Q: The target is a putative nucleic acid-binding protein containing a PIN domain.

Target sequence: MLVLDSSIYASIIVKDEFYEACKELVRQRSATLDLSFAESANVIWKQIYQLKRIPSEEADMRAEMLVKLIKYSKIYISSDFLPDATAIAVKYGITVYDSLFITLAKTLDLKFATTDEKLRKMLGKRELKKIFF

Starting binder sequence: MTEEEKERKLKELREILEQDPISEEDAKKIIAEMPGAQLDVFFVLSDKAMEPGTPKNKREVVWRIIRFLKN

Computed backbone of the complex, before any changes:
């Protein structure tokens, strides 16, 4: 079972270069945070307004499909992990958003999957290296 | 169901989705034969819904079928 951050679901719903790999990660048993709904949906907004890659009339359909997709994973509540996640965020100089997913993975003794190569490289050379899938 | 049976039924679903008009009844029937493959069915349907150039009326039919997966 893997912890997936919002980047996994976003890649599927916008069909970026990680589309096929991310579908395989969701097919495995997966866990995520309720945070993933809003963070992934913000990627739809960026694809419409910043990248102009997706037509604006598809926004509702893609958001509804995103909700169904995320619900195939076990969903945890971010506030339950916030104290530990805040400490990790300060320790490693990362956002609280990223730290929440890392904290979930540590708490469940699960591997963490992300498409964020910069995050993976930054933390993969430190004591969090073992957490990454 | 075997992986080979699953792939065959998913192919049948894809063929139904290429029809003009799409038979919602035929799509629901083949989906009902795959109760253990609901995520794979979702991926086939969502891939069609997101496909560039799909006419609006077909996209709306596919969307309706996606909504019925919870039923």

A: All structures and outcomes here come from computed predictions, not from measurements.

Q: The first step is Arg67→His + Lys70→Trp in the binder. Arg67 forms a salt bridge with target Glu64, while Lys70 has no steady contact. Weaker or stronger?

A: Predicted weaker, so the parent sequence stays. His67 hydrogen-bonds to target Glu64, and Trp70 lies against target Lys68. Losing the salt bridge and some packing elsewhere may outweigh that, though neither substitution can be singled out.

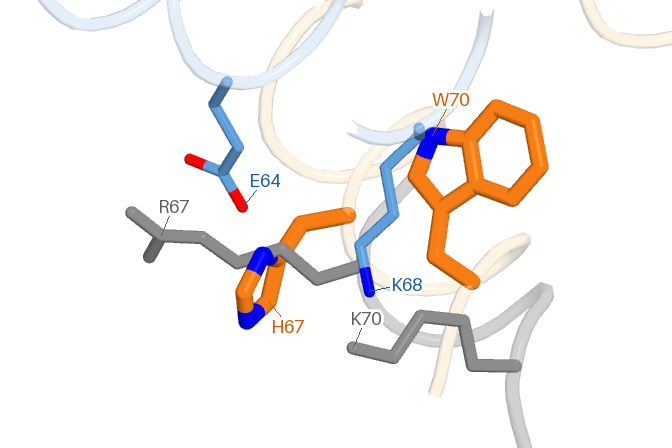
Arg67→His + Lys70→Trp by target Glu64 and Lys68, with old side chains gray, new ones orange and target residues blue. In every panel, a dashed line is a polar contact in that particular model; a bond that most other predictions lack is treated as absent in the text.

Q: Binder Leu39 touches target Val26, Arg27 and Tyr72, and Phe42 touches target Met65, Lys68, Leu69 and Tyr72. Does Leu39→Ile + Phe42→Glu reduce affinity?

A: Yes, predicted affinity falls sharply, and no reliable binding pose emerges. A carboxylate probably suits that largely hydrophobic patch poorly, though Ile39 may contribute.

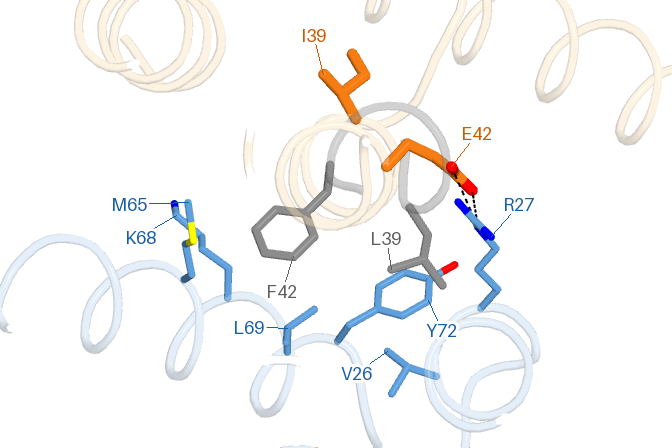
Leu39→Ile + Phe42→Glu by target Val26, Arg27, Met65, Lys68, Leu69 and Tyr72.

Q: Binder Met50 rests against target Ile13, Arg62 and Met65. Briefly, Leu39→Lys + Met50→Ile and binding?

A: Greatly impaired in the prediction, with the binder's placement uncertain. Lysine may be repelled by target Arg27, or branched isoleucine may fit worse than flexible methionine.

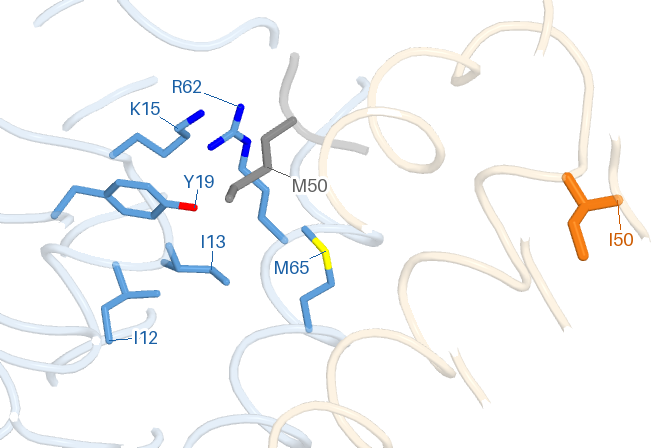
Met50→Ile, overlaid on the parent's pose, near target Ile13, Arg62 and Met65.

Q: Binder Glu25 has no steady target contact. Should I worry that Glu25→Arg might wreck binding?

A: No, predicted binding is about the same, and the parent sequence is kept. Arg25 finds no partner either. Binder Arg59 loses its salt bridge to target Glu58, at no evident cost.

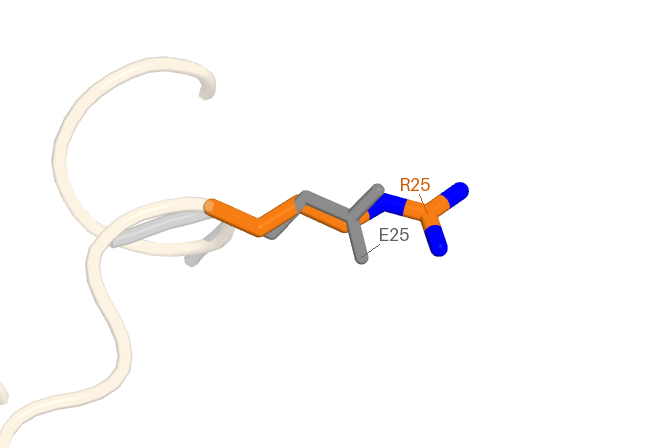
Glu25→Arg, with no target residue nearby.

Q: Its neighbor in the second helix, Asp26, also lacks a partner. Weaker or stronger with Asp26→Lys?

A: Neither, as modelled, so it is not adopted. Lys26 stays off the target, which probably explains why reversing the charge matters little.

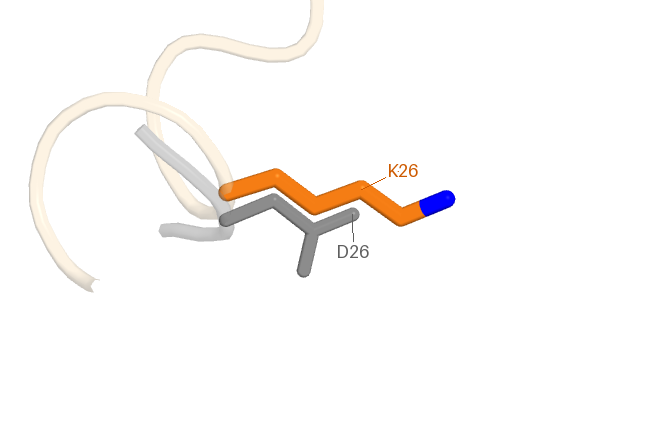
Asp26→Lys, with no target residue nearby.

Q: Binder Asp47 has a salt bridge to target Lys15 and a hydrogen bond to target Tyr19, while Ile66 touches target Met65 and Lys68. Does Asp47→Leu + Ile66→Gln reduce affinity?

A: Yes, computed affinity decreases. Leu47 merely leans on target Lys15, and Gln66 keeps only target Lys68. The lost polar bonds, the lost hydrophobic contact or both could be responsible.

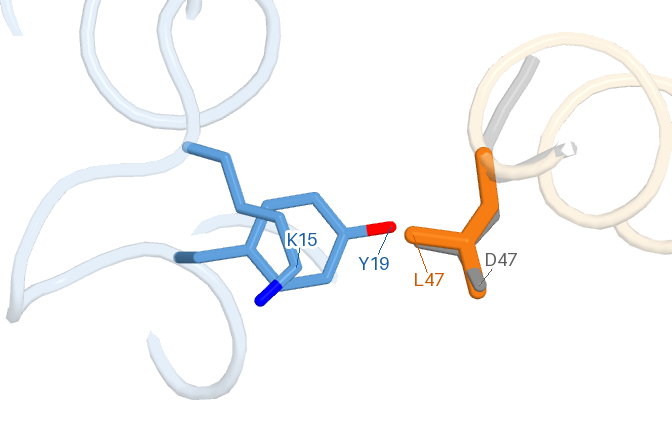
Asp47→Leu by target Lys15 and Tyr19.

Q: Back to binder Leu39, against target Val26, Arg27 and Tyr72. What does Leu39→Phe do to binding?

A: It is predicted to impair it. The ring meets the same partners, but binder Phe42 loses target Met65, and binder Phe43 trades target Arg27 for Tyr19. The extra bulk may displace its neighbors.

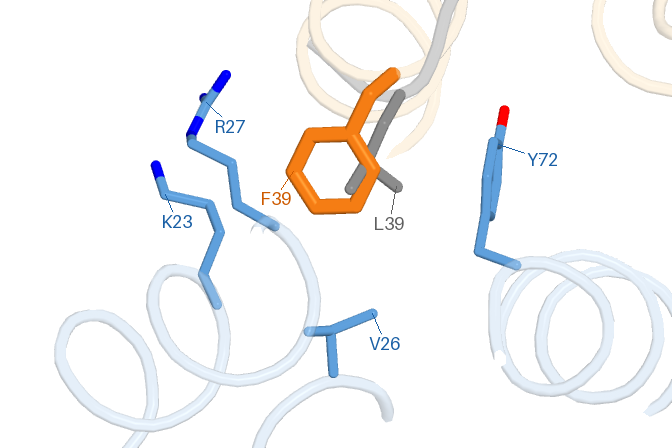
Leu39→Phe among target Lys23, Val26, Arg27 and Tyr72.

Q: Phe42→Asn replaces the binder ring that meets target Met65, Lys68, Leu69 and Tyr72. Should I be worried?

A: Yes, binding is predicted to worsen greatly, with no dependable pose. A small polar amide probably cannot cover the nonpolar surface that the ring buries.

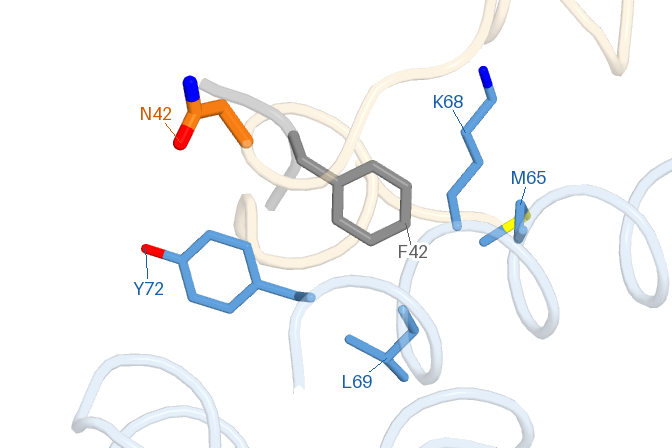
Phe42→Asn by target Met65, Lys68, Leu69 and Tyr72.

Q: Binder Asp40 forms a salt bridge with target Arg27, and Phe43 contacts target Lys23, Val26, Arg27 and Leu69. Weaker or stronger with Asp40→Ile + Phe43→Leu?

A: Neither, by prediction, and the parent sequence stands. Ile40 only grazes target Arg27, while Leu43 retains target Lys23 and Val26. A smaller hydrophobic side chain seems adequate at 43 in this pairing.

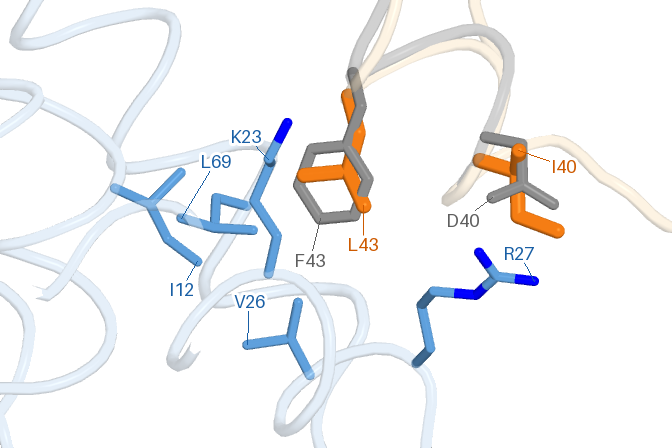
Asp40→Ile + Phe43→Leu near target Lys23, Val26 and Arg27.

Q: Does Asp40→Ser alone, at that same salt bridge, reduce affinity?

A: No, predicted affinity holds steady, though the substitution is not kept. Ser40 hydrogen-bonds to target Arg27, so the negative charge appears dispensable.

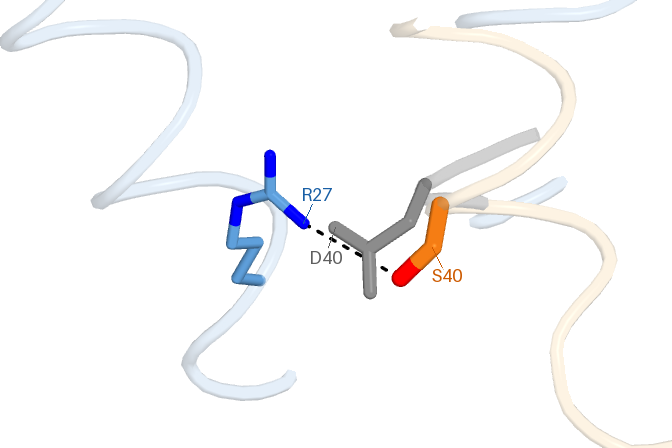
Asp40→Ser by target Arg27.

Q: At those two binder positions again, Asp40→Ser + Phe43→Asn and binding?

A: A large predicted loss. Asn43 keeps only target Lys23, Ser40 hardly reaches target Arg27, and contacts shift elsewhere. Since Ser40 alone is tolerated, losing the hydrophobic side chain at 43 is the likely cause.

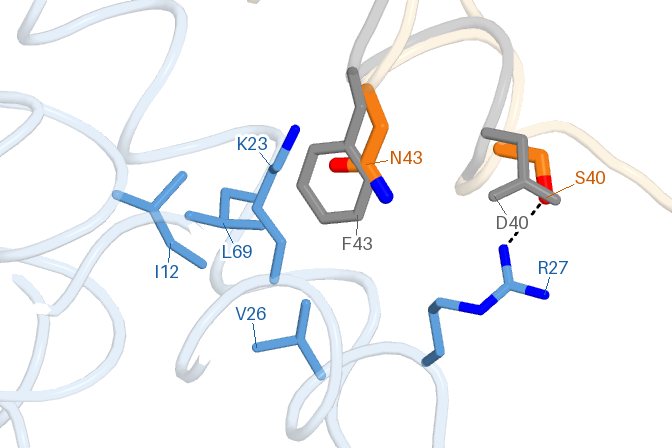
Asp40→Ser + Phe43→Asn near target Lys23, Val26 and Arg27.

Q: Binder Arg59 forms a salt bridge with target Glu58 and lies along target Met61. Might Arg59→Asn wreck binding?

A: Yes, expected binding is far worse, and the binder cannot be placed with confidence. Asparagine is short and uncharged. The salt bridge disappears harmlessly with Glu25→Arg, so arginine's reach and packing may matter more.

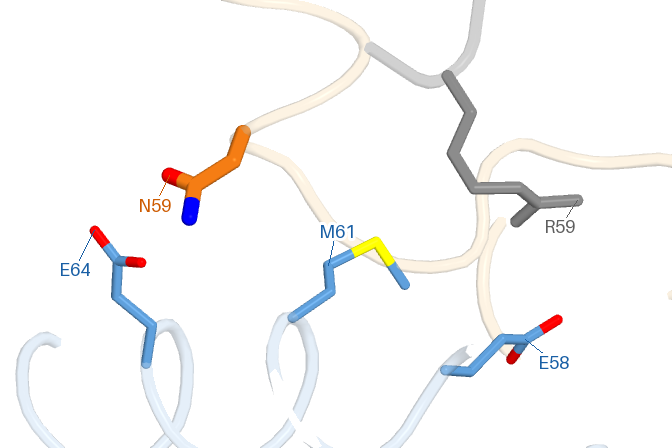
Arg59→Asn, overlaid on the parent's pose, by target Glu58, Met61 and Glu64.

Q: Binder Thr54, in a loop, has no steady contact. Trp63 touches target Asp60, Met61 and Glu64, hydrogen-bonding to the last. Weaker or stronger with Thr54→Leu + Trp63→Glu?

A: Predicted stronger, and this becomes the parent sequence. Leu54 has no steady partner, and Glu63 touches only target Met61. The contacts do not explain the gain, and neither substitution can take sole credit.

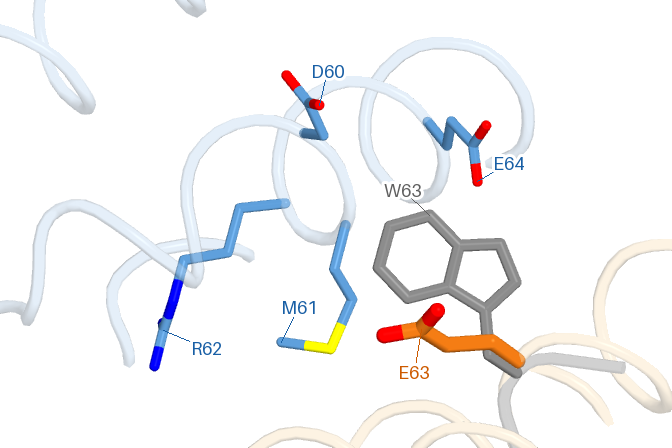
Trp63→Glu by target Asp60, Met61, Arg62 and Glu64.

Q: In this new parent sequence, does Phe42→Met, facing target Met65, Lys68, Leu69 and Tyr72, reduce affinity?

A: Yes, modelled affinity drops steeply. Met42 retains only target Leu69. Hydrophobicity alone seems insufficient, and the ring's broad, flat shape probably matters.

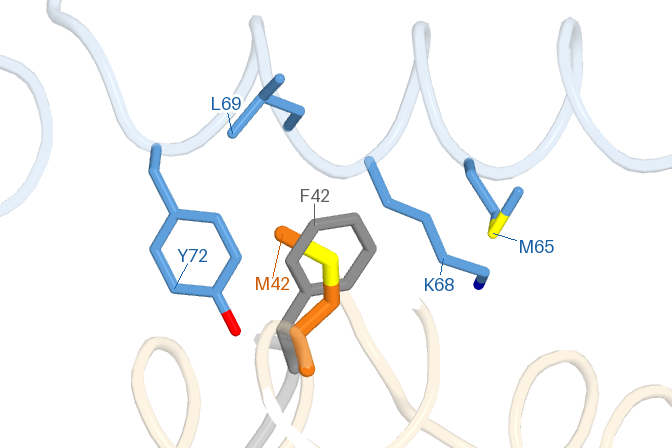
Phe42→Met by target Met65, Lys68, Leu69 and Tyr72.

Q: Binder Gln38 has a backbone hydrogen bond with target Tyr72, and Asp40 pairs with target Arg27. Briefly, Gln38→Met + Asp40→Lys?

A: Predicted binding suffers badly, with no trustworthy pose. Position 40 tolerates neutral residues, so repulsion between lysine and target Arg27 is plausible, but Met38 may share the blame.

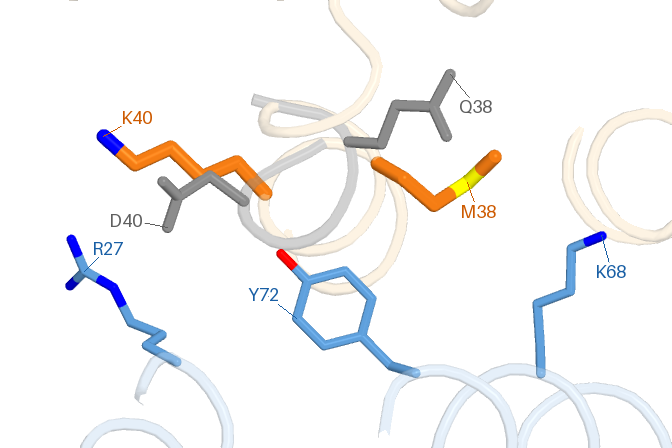
Gln38→Met + Asp40→Lys by target Arg27, Lys68 and Tyr72.

Q: Binder Glu63 touches target Met61. Should Glu63→Met worry me?

A: No, it is predicted to enhance binding, and it joins the parent sequence. Met63 packs against target Met61, Glu64 and Met65, although binder Ile66 loses target Lys68. A flexible nonpolar chain likely suits the two methionines and avoids placing negative charge beside target Glu64.

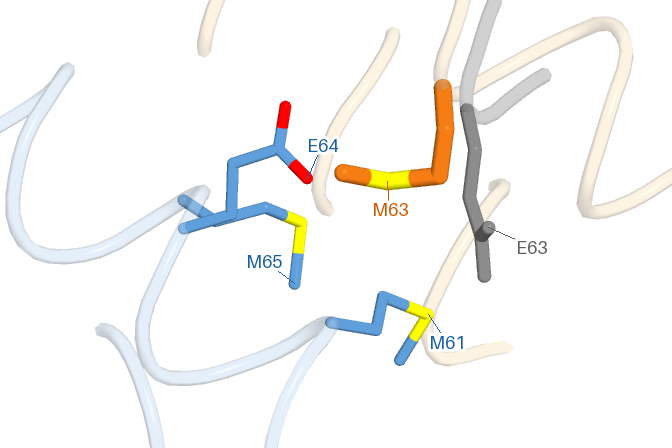
Glu63→Met by target Met61, Glu64 and Met65.

Q: Binder Lys70 just brushes target Tyr72. Weaker or stronger with Lys70→Pro?

A: Neither, as computed, so Lys70 stays. Pro70 only skims target Lys68 and Tyr72, suggesting that neither side chain contributes much from this loop.

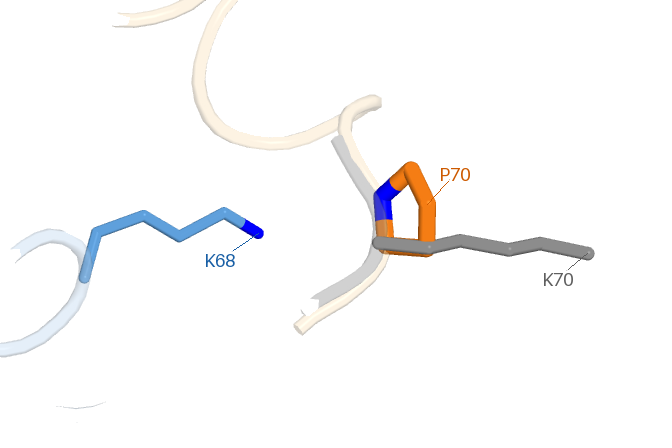
Lys70→Pro by target Lys68.

Q: Binder Glu7, in the first helix, has no steady contact. Does Glu7→Gln + Lys70→Pro reduce affinity?

A: No, predicted affinity is about level. Gln7 remains off the interface, and Pro70 makes the same faint contacts.

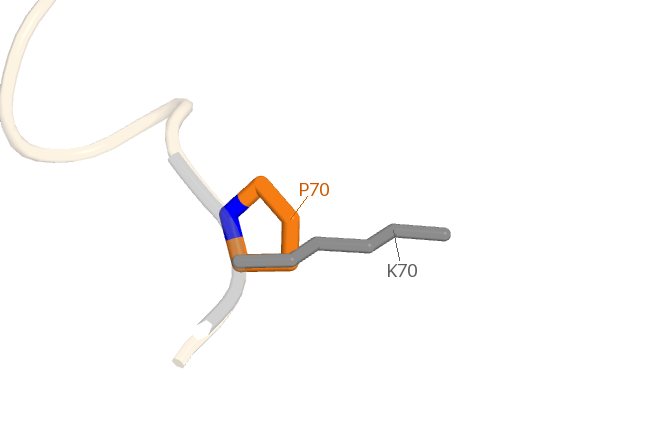
Lys70→Pro, with no target residue close enough to show.

Q: Binder Glu18 likewise lacks a partner. Glu18→Ala + Lys70→Pro and binding?

A: No appreciable predicted effect, so the parent sequence is unchanged. Ala18 makes no steady contact and Pro70 only grazes target Tyr72, so both seem peripheral.

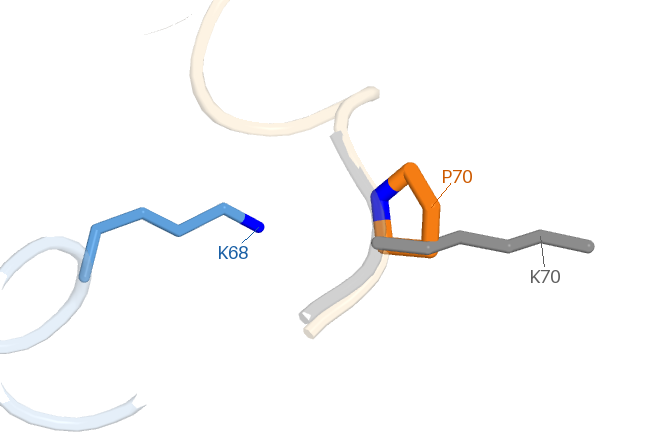
Lys70→Pro near target Lys68.

Q: Which design is best overall?

A: The one carrying Thr54→Leu + Trp63→Met, reached by way of Glu63. Its predicted binding is far better than the starting binder's, and its interface is modelled with confidence.

Final sequence: MTEEEKERKLKELREILEQDPISEEDAKKIIAEMPGAQLDVFFVLSDKAMEPGLPKNKREVVMRIIRFLKN

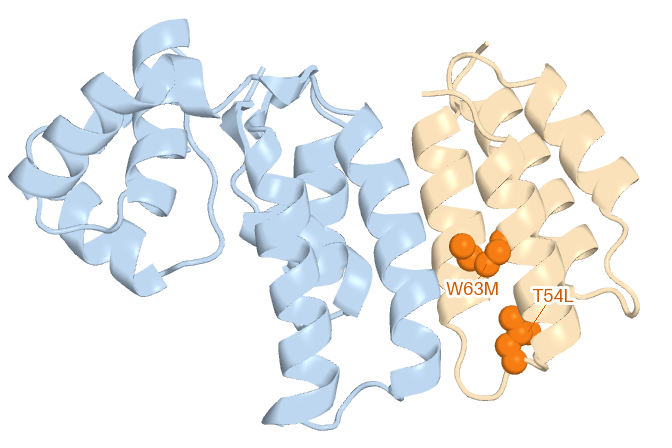
The final complex, with the target pale blue, the binder pale orange and the side chains from Thr54→Leu + Trp63→Met as orange spheres.

Q: What does this target want from a binder?

A: The predictions favor a hydrophobic face on the binder's third and fourth helices. They prefer phenylalanine at 42, against target Met65, Lys68, Leu69 and Tyr72, and leucine over phenylalanine at 39. Position 43 calls for a hydrophobic residue such as phenylalanine or leucine. At 63 they favor methionine, lying against target Met61 and Met65.

Around that core they favor the long Arg59, which reaches target Glu58 and Met61. Binder Met50 and Ile66 add packing, while Asp47 and Arg67 pair with target Lys15 and Glu64, respectively. All four seem worth keeping, though that evidence comes only from paired substitutions.

The predictions disfavor polar residues at 42 or 43, methionine at 42, asparagine at 59, and possibly positive charge at 39 or 40, beside target Arg27. Neutral replacements for binder Asp40 are tolerated, and the charge changes away from the interface make little difference.